A binder for this site on the thiol-disulfide isomerase (thioredoxin) of Chitinophaga faces a mixed chemical problem. Acidic and basic side chains lie among aromatic and sulfur-containing ones, across helices, strands and loops, so covering the nonpolar surface risks leaving nearby charges without water or a partner. All structures and binding outcomes described here come from computation, not measurement.

Target sequence: MNRNFILRLVFIMAGIASASWTYGQHSPTDTATLIHPGDQAPAVTFETAPGKTTTFADYRGKIVFINFFATWCGPCRAEMPSLNERVWLAHKDDPRFVFLAFGREHNWTEVNEFKGKIKVDFPLLPDMKRNVFGKFATAYIPRNVILDENGKVIWESSGFQPEEFEKMIQLLNEKLQKKA

Starting nanobody (VHH) sequence: EVQLVESGGGLVQPGGSLRLSCAASGFGDEYYMWSWVRQAPGKGLEWIGRISYFNGTNYNPSLKSLVTISRDNSKNTLYLQMNSLRAEDTATYYCARPSDDGKDDGGGDLQGAYWGQGTTVTVSS

The two are predicted to dock like this:
């Protein structure tokens, strides 16, 4: 059941703000996003190499860029050249930067073979059971999230929209003290 | 134009096996997921499973022991192998290409999918 849908039904009575809120929201949007700017990164264990695990807490002190994709997702593939150039290649040598790209419902074999086809330089990670994705959202990819040095979410987006993507890049560059 | 054509249906005895095929044409992108879905007479749609271009499979848990999904990317063909068939497996079997816009819910959301015409399997003595 859609949690945000239920909350919207309860609060529809609130004047103009409610009307604007009502017009700007659909049921999937209301329930799909679970982690928002200002929230702490969720507690979850994930692999960065076969047999090697970590958590988001291990990245305290660093700016963490998180991408969620699937191999079949057209918009995900459309943004990957820009992610490769504007995020990975721009910042990969900065010791304060971490990039994590999770293949929702894909295993190591799938993400590794996909990497060979899509020609990106950043690592692709599995998320076969949605263990990581499910902490951030219930649906919709691509998703991009940025965590600050304290593990707080400072950016969250879904879908590939060029104007919003540019704002995300500007925020990332500012946090790493790098102009786009 | 995208086209999906199922074949291999027919009459089979209980306990028998059957392999269905789905031929695809007109796709501009090779990385799409493929799904098998069935509909028994008088019943709703039942998702069987899906397979990625890279052979990652997910199955309906209630059917996992009965079916195997595979694909041959060089022939642009999807397969459904069914074994130990029972009368309740009588259905029209469809292949479908789910939407590639990222709106899947992880368990058979096929809104906006391309569908074949179906092939009918009858399990009867």
């Amino acid at each position: 059941m859609n949690r945000n849908f239920i909350l919207r039904l309860v609060f529809i009575m609130a004047g103009i703000a409610s009307a604007s809120w009502t017009y700007g929201q659909h049921s999937p949007t209301d329930t799909a996003t679970l982690i928002h700017p200002g929230d702490q990164a969720p507690a979850v264990t994930f692999e960065t190499a076969p047999g090697k695990t970590t958590t988001f807490a291990d990245y305290r002190g660093k700016i963490v860029f998180i991408n969620f994709f699937a191999t079949w997702c057209g918009p995900c593939r459309a943004e990957m050249p820009s992610l490769n150039e504007r995020v990975w290649l721009a910042h990969k040598d900065d010791p304060r930067f971490v990039f994590l790209a999770f293949g929702r419902e894909h295993n190591w074999t799938e993400v590794n073979e996909f990497k060979g086809k899509i020609k990106v330089d950043f690592p692709l990670l599995p998320d076969m059971k949605r263990n990581v994705f499910g902490k951030f959202a219930t649906a919709y990819i691509p998703r991009n999230v940025i965590l600050d040095e304290n593990g707080k979410v400072i950016w969250e987006s879904s879908g590939f929209q060029p104007e919003e993507f540019e704002k995300m890049i500007q925020l990332l560059n500012e946090k790493l003290q790098k102009k786009a | 134009e995208v086209q999906l054509v199922e074949s291999g249906g027919g009459l089979v005895q209980p306990g028998g096996s059957l392999r269905l095929s789905c031929a695809a044409s007109g796709f501009g992108d090779e990385y799409y997921m493929w799904s098998w879905v069935r509909q028994a007479p008088g019943k709703g749609l039942e998702w069987i499973g899906r397979i990625s271009y890279f052979n990652g499979t997910n199955y309906n848990p209630s059917l996992k022991s009965l079916v195997t999904i595979s694909r041959d990317n060089s022939k642009n063909t999807l397969y459904l192998q069914m074994n130990s068939l029972r009368a309740e497996d009588t259905a029209t079997y469809y292949c479908a290409r789910p939407s590639d816009d990222g709106k899947d819910d992880g368990g058979g959301d096929l809104q906006g999918a391309y569908w074949g015409q179906g092939t009918t399997v009858t399990v009867s003595s």

Residues are numbered sequentially along each chain, not by an antibody scheme. In the starting model, the binder's CDR1 loop meets target Trp72, Arg77 and Lys117, while CDR2 meets target Thr71, Glu105 and helical residues from Glu110 to Lys117. CDR3 lies against the target at Gly74, Tyr140 and Ile141. Each variant is made from, and compared with, the best design so far, called the template.

## Y31Q/R50Q

What happens when glutamine replaces both Tyr31 in CDR1 and Arg50 in CDR2?

Prediction: Computed affinity falls, and the template stays. Binder Tyr31 normally rests against target Arg77 and Lys117, and binder Arg50 forms a salt bridge with target Glu105, although near the like charge of target Arg130. Glutamine supplies neither a ring nor a charge. The variant has no reliable pose, and the two effects cannot be separated.

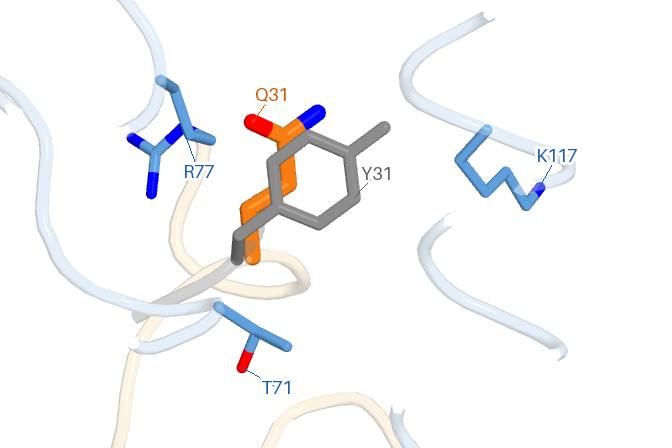
Y31Q with target Thr71, Arg77 and Lys117, showing the old side chain in gray, the new in orange and target residues in blue. The close-ups each come from a single predicted structure, whose polar contacts are dashed; some don't hold up in repeat predictions, and the text doesn't count them.

## N58M

How does methionine compare with asparagine at position 58 of CDR2?

Prediction: N58M is predicted to boost binding greatly, and the variant becomes the template. Binder Asn58 only grazes target Glu105 and Met128, whereas methionine packs against both, probably because its longer, flexible chain reaches their nonpolar parts. The pose also shifts, moving binder Arg50 away from target Arg130 and removing a hydrogen bond from the binder's Gly56 backbone to target Glu110. Reduced charge repulsion may therefore contribute.

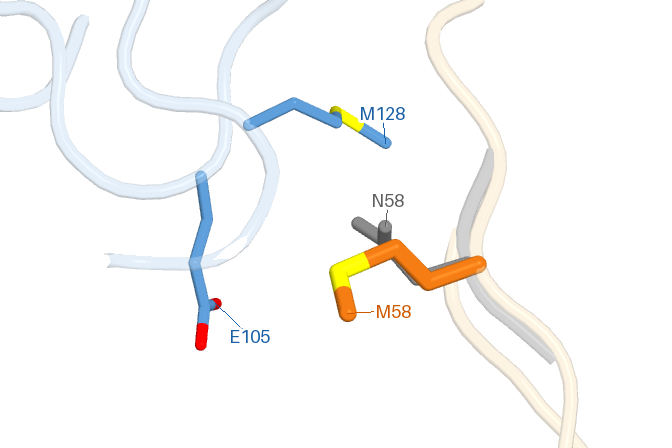
N58M with target Glu105 and Met128.

## M58F

What if the same position carries phenylalanine?

Prediction: The variant is predicted to bind worse, so Met58 stays. In the shifted pose, phenylalanine keeps no consistent contact with the target, giving up the packing on target Glu105 and Met128. Hydrophobicity alone seems insufficient, as a rigid ring may not settle where a flexible chain can.

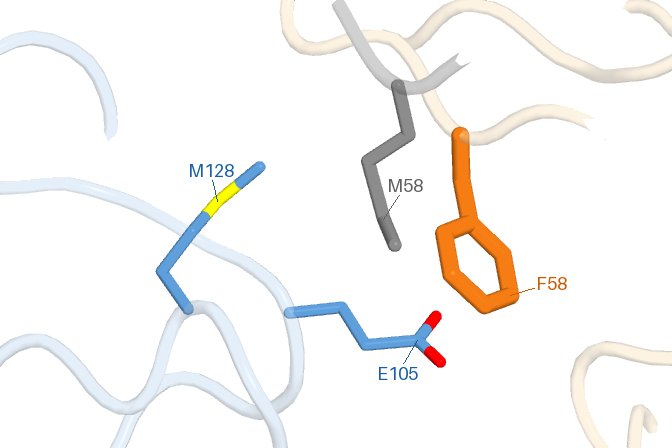
M58F with target Glu105 and Met128.

## Q111L

What does leucine do in place of Gln111 in CDR3?

Prediction: Computed affinity is about the same, and the template is retained. Although the pose moves, neither side chain engages the target steadily, which may be why polarity here matters little.

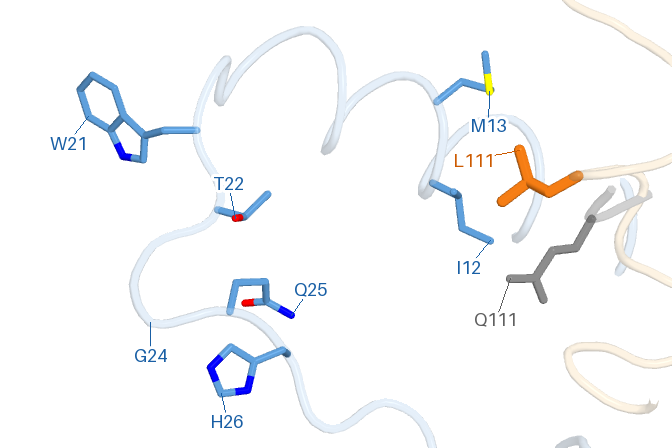
Q111L with target residues including Trp21, Thr22, Gln25 and His26.

## S52T

What follows from changing Ser52 in CDR2 to threonine?

Prediction: Predicted affinity rises, and S52T joins N58M in the template. Both residues hydrogen-bond to target Glu110, so the contacts do not explain the gain. Threonine keeps the hydroxyl and adds a methyl branch, which might restrict rotation and steady that bond in the adjusted pose.

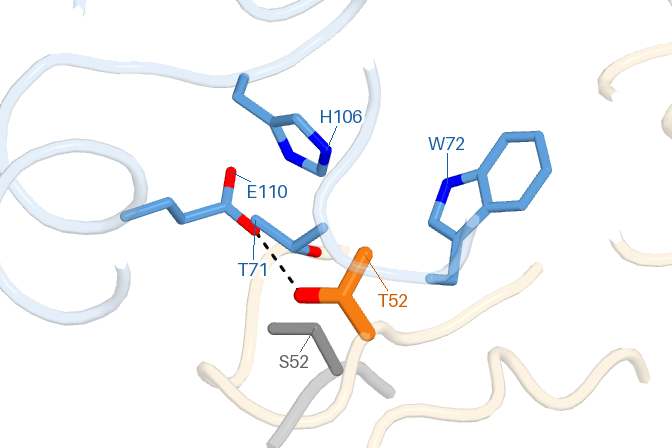
S52T with target Thr71, Trp72, His106 and Glu110.

## R50Y

How does the binder fare with tyrosine in place of its Arg50?

Prediction: It is far inferior by the score, and Arg50 is kept. In the template, this arginine holds target Glu105 through both a salt bridge and a hydrogen bond to its backbone. Neutral tyrosine hardly reaches that glutamate, and binder Met58 also loses contact with it as the pose shifts. The charge pair appears to position this part of CDR2.

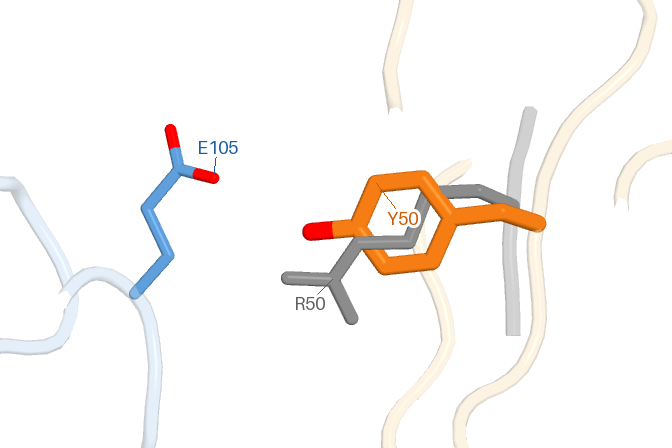
R50Y with target Glu105.

## Y31H

What is the effect of histidine at position 31 of CDR1?

Prediction: Y31H is predicted to diminish binding sharply and is not carried forward. The binder's tyrosine lies against target Arg77 and Lys117, whose long, positively charged side chains suit an electron-rich ring. With histidine, no dependable pose emerges, suggesting that a smaller, more polar ring cannot serve the same role.

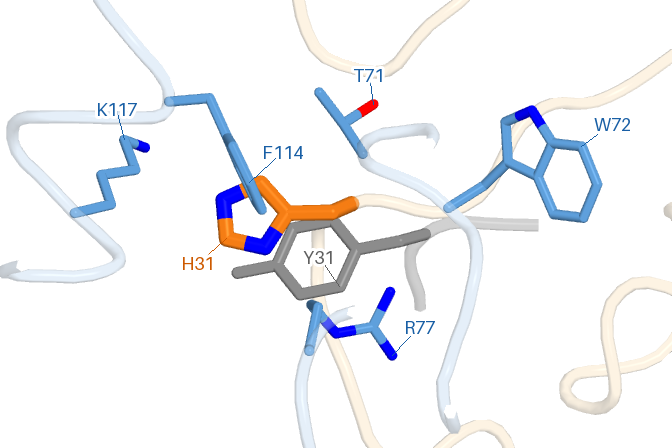
Y31H with target Thr71, Trp72, Arg77, Phe114 and Lys117.

## F54T

What happens when threonine replaces Phe54 in CDR2?

Prediction: Predicted affinity is much lower, and the template stands. Binder Phe54 nestles against target Thr71 and the helical residues Glu110, Glu113, Phe114 and Lys117. The variant cannot be placed with confidence. Small, polar threonine probably leaves most of this surface uncovered.

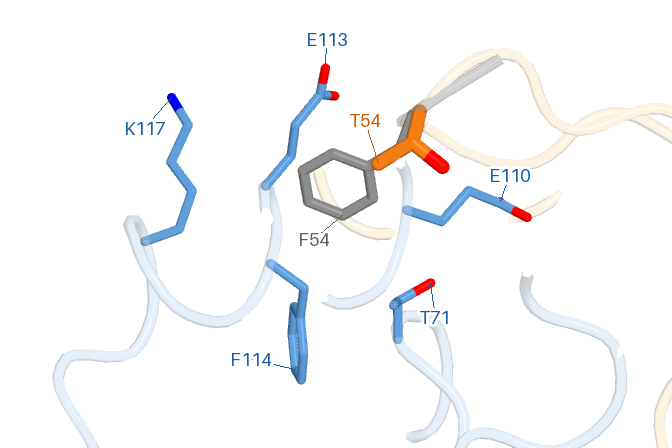
F54T with target Thr71, Glu110, Glu113, Phe114 and Lys117.

## D29Y/Y31L

What if CDR1 takes tyrosine at position 29 and leucine at position 31?

Prediction: The variant is predicted to bind far worse, and neither substitution is kept. Binder Asp29 forms a salt bridge with target Arg77, which Tyr29 replaces with packing and a hydrogen bond. Binder Leu31 keeps target Lys117 but exchanges Arg77 for Phe114. In the altered pose, target Lys117 also gains a salt bridge from binder Glu30 and packing from binder Tyr53. These additions apparently cannot make up for the original charge pair and ring, though the cost of each substitution is unresolved.

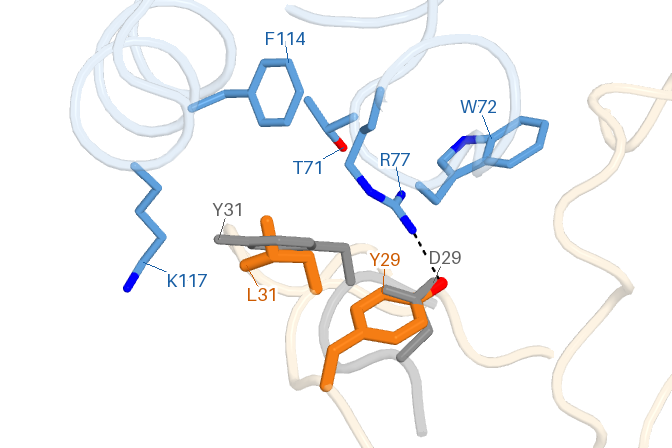
D29Y/Y31L with target Thr71, Trp72, Arg77, Phe114 and Lys117.

## G56H

What comes of giving Gly56 in CDR2 a histidine side chain?

Prediction: The variant is inferior by the score, so glycine remains. In the current template, the Gly56 backbone again hydrogen-bonds to target Glu110. Histidine bonds to both that residue and the backbone of target Glu105, and the pose shifts. Binder Phe54 gains target His106, and binder Tyr31 trades target Arg77 for Thr71 and Phe114. However, binder Arg50 loses both its links to target Glu105, a cost that may outweigh the additions.

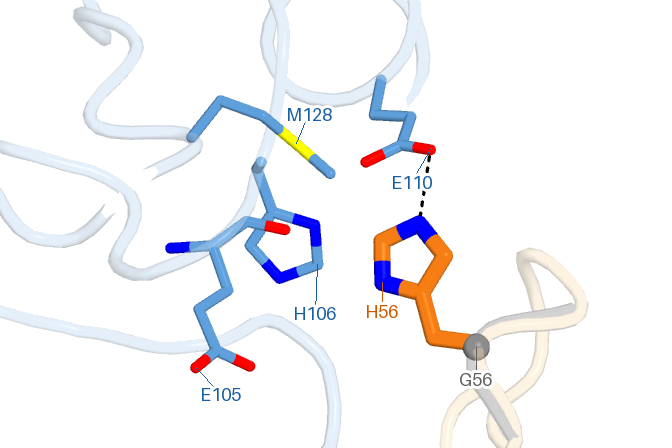
G56H with target Glu105, His106, Glu110 and Met128.

## F54L

How does leucine compare with the binder's Phe54?

Prediction: Computed affinity falls steeply, and phenylalanine stays. The ring's contacts with target Thr71 and the helix around Phe114 give way to an uncertain pose. Leucine is hydrophobic but smaller and branched, which suggests that this patch needs the breadth and flatness of a ring as well as nonpolar character.

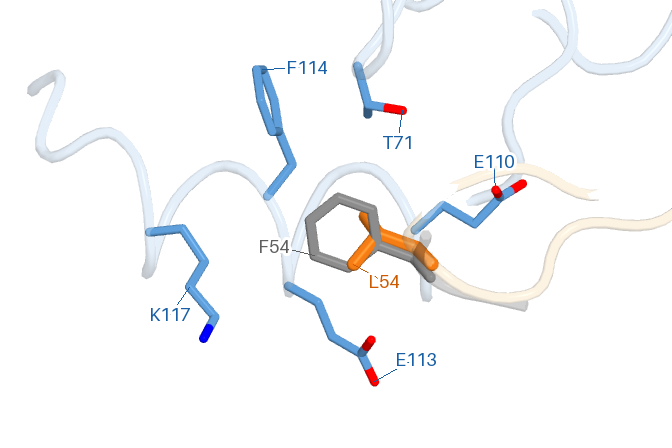
F54L with target Thr71, Glu110, Glu113, Phe114 and Lys117.

## Y114R

What results from exchanging Tyr114 in CDR3 for arginine?

Prediction: The variant is comparable by the score, leaving the template unchanged. The binder moves, but neither residue has a lasting contact with the target. Even this swap of a ring for a charge seems tolerable at a position that contributes so little to the interface.

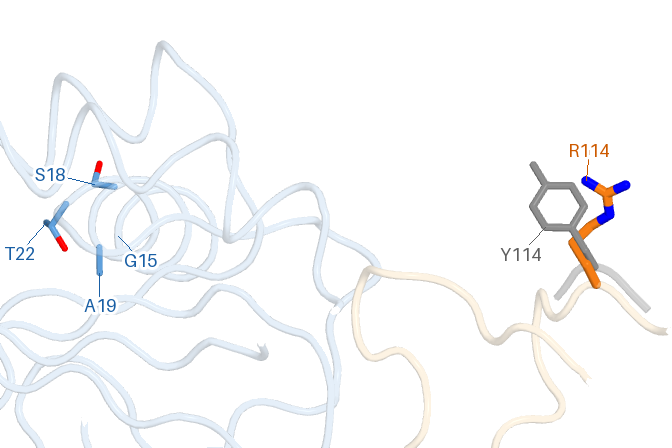
Y114R with target Gly15, Ser18, Ala19 and Thr22.

## F54Y

What happens when binder Phe54 gains a hydroxyl group to become tyrosine?

Prediction: F54Y is predicted to diminish binding greatly and is set aside. Tyrosine touches the same target residues as phenylalanine, so its own contacts do not explain the loss. The pose changes, bringing binder Tyr31 against target Phe114 and binder Thr52 against target His106, but also placing binder Asp105 near the like charge of target Glu105. That repulsion, or the cost of removing water from the hydroxyl, could be responsible.

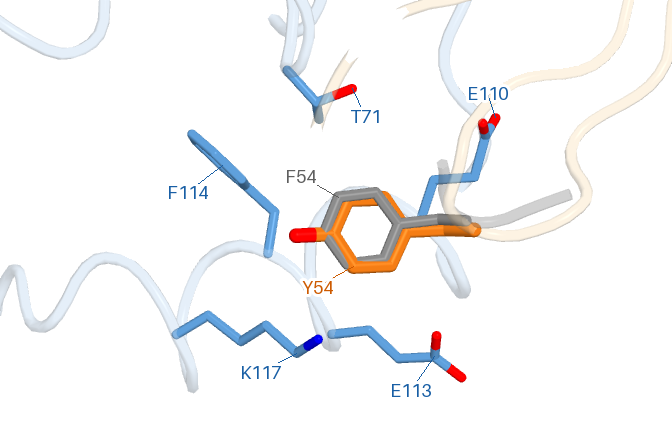
F54Y with target Thr71, Glu110, Glu113, Phe114 and Lys117.

## M33L/F54Y

What if that tyrosine is combined with leucine in place of Met33 in CDR1?

Prediction: Predicted affinity is far lower than that of the template, which stays. Binder Met33 ordinarily lies against target Trp72, and binder Phe54 against Thr71 and the target helix, but this variant yields no trustworthy pose. Because F54Y is already costly alone, the result says little about leucine at position 33.

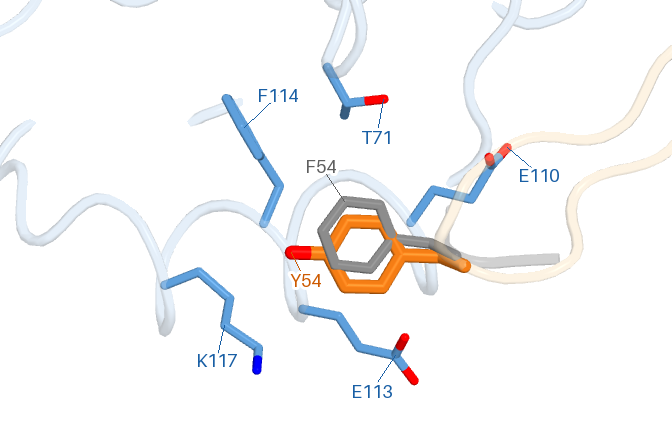
F54Y from the M33L/F54Y variant, with target Thr71, Glu110, Glu113, Phe114 and Lys117.

## G28T/Y32A

How does the binder respond when CDR1 carries threonine for Gly28 and alanine for Tyr32?

Prediction: It is predicted to bind better, and both substitutions enter the template. Binder position 28 has no regular target contact before or after, and position 32 only brushes target Trp72 in either form, so direct contacts offer no explanation. The pose does shift, perhaps because replacing a flexible glycine and removing a bulky ring reshapes the loop. Neither substitution can be credited alone.

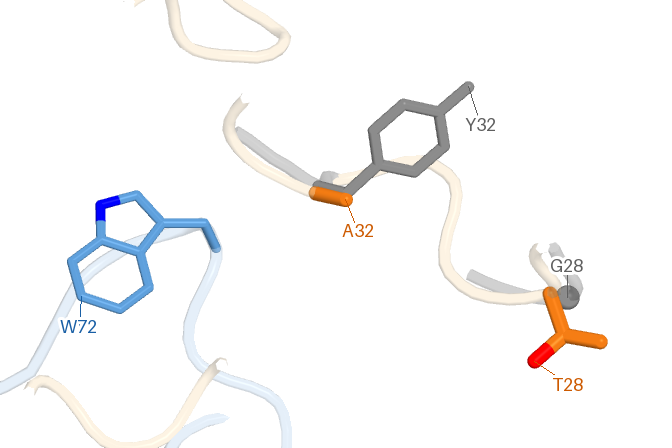
G28T/Y32A with target Trp72.

## Y31E/G106R

What is the effect of glutamate at position 31 of CDR1 together with arginine at position 106 of CDR3?

Prediction: The pair is far inferior by the score and is not adopted. In the template, binder Tyr31 covers target Arg77 and Lys117, while binder Gly106 just reaches target Glu105 and Arg130. The variant has no well-defined pose. Glutamate could complement the positive charges but lacks the ring, and arginine might crowd its neighbors or repel target Arg130. Either substitution could account for the result.

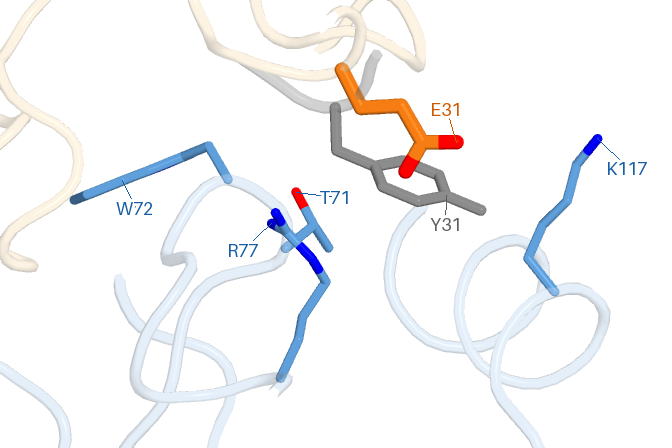
Y31E with target Thr71, Trp72, Arg77 and Lys117.

## D29Q/D104W

What follows when Asp29 in CDR1 becomes glutamine and Asp104 in CDR3 becomes tryptophan?

Prediction: Predicted affinity falls sharply, and both aspartates are retained. Binder Gln29 gives up the salt bridge to target Arg77 and only skims target Trp72. Binder Asp104 has marginal contact with target Arg104 and Arg130, whereas tryptophan settles against Trp72. As the pose moves, backbone hydrogen bonds from binder Asp101 to target Ile141 and from binder Gly102 to target Tyr140 disappear. The new packing probably cannot repay these losses, although the substitutions are not tested separately.

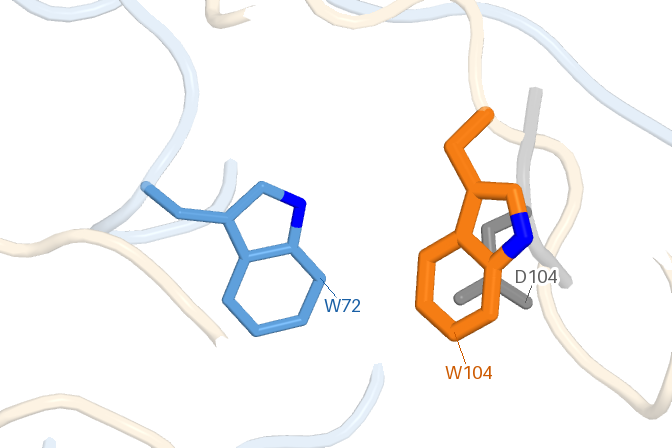
D104W with target Trp72.

## The resulting design

The best design overall is the G28T/Y32A variant, which carries G28T/Y32A/S52T/N58M relative to the start. It is predicted to bind far better than the starting nanobody, and its interface is modelled with confidence.

Final sequence: EVQLVESGGGLVQPGGSLRLSCAASGFTDEYAMWSWVRQAPGKGLEWIGRITYFNGTMYNPSLKSLVTISRDNSKNTLYLQMNSLRAEDTATYYCARPSDDGKDDGGGDLQGAYWGQGTTVTVSS

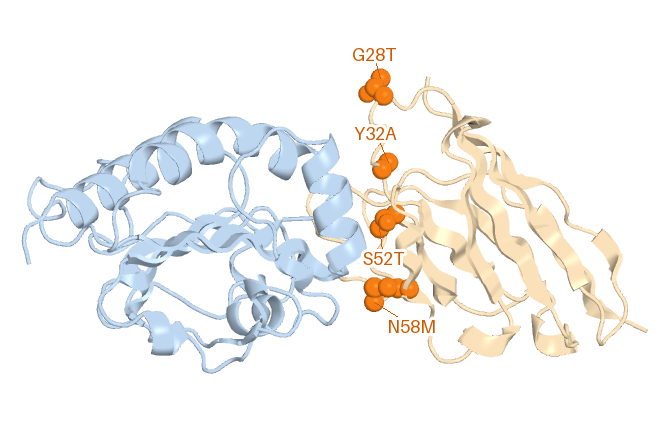
The whole final complex, with the target in pale blue, the binder in pale orange and side chains that differ from the start as orange spheres.

## What this target wants from a binder

The predictions favor two specific aromatic anchors on the binder: Tyr31 against target Arg77 and Lys117, and Phe54 against target Thr71 and the helix from Glu110 to Lys117. Around them they favor matched charges, with binder Asp29 facing target Arg77 and binder Arg50 facing target Glu105. Flexible methionine suits binder position 58, against target Glu105 and Met128, and threonine is preferred to serine at position 52 for the hydrogen bond to target Glu110.

The best model also keeps binder Met33 on target Trp72 and lays CDR3 residues Asp100 to Lys103 along target Gly74, Arg104, Tyr140 and Ile141, largely through hydrogen bonds involving backbone atoms, though no variant isolates these contacts. Binder Thr28 and Ala32 are favored as a pair, while positions 111 and 114 tolerate the substitutions tried.

The predictions argue against shrinking or hydroxylating binder Phe54, replacing Tyr31, breaking either salt bridge, or putting a ring at position 56 or 58. Added contacts do not appear to raise computed affinity when they come at the expense of these anchors.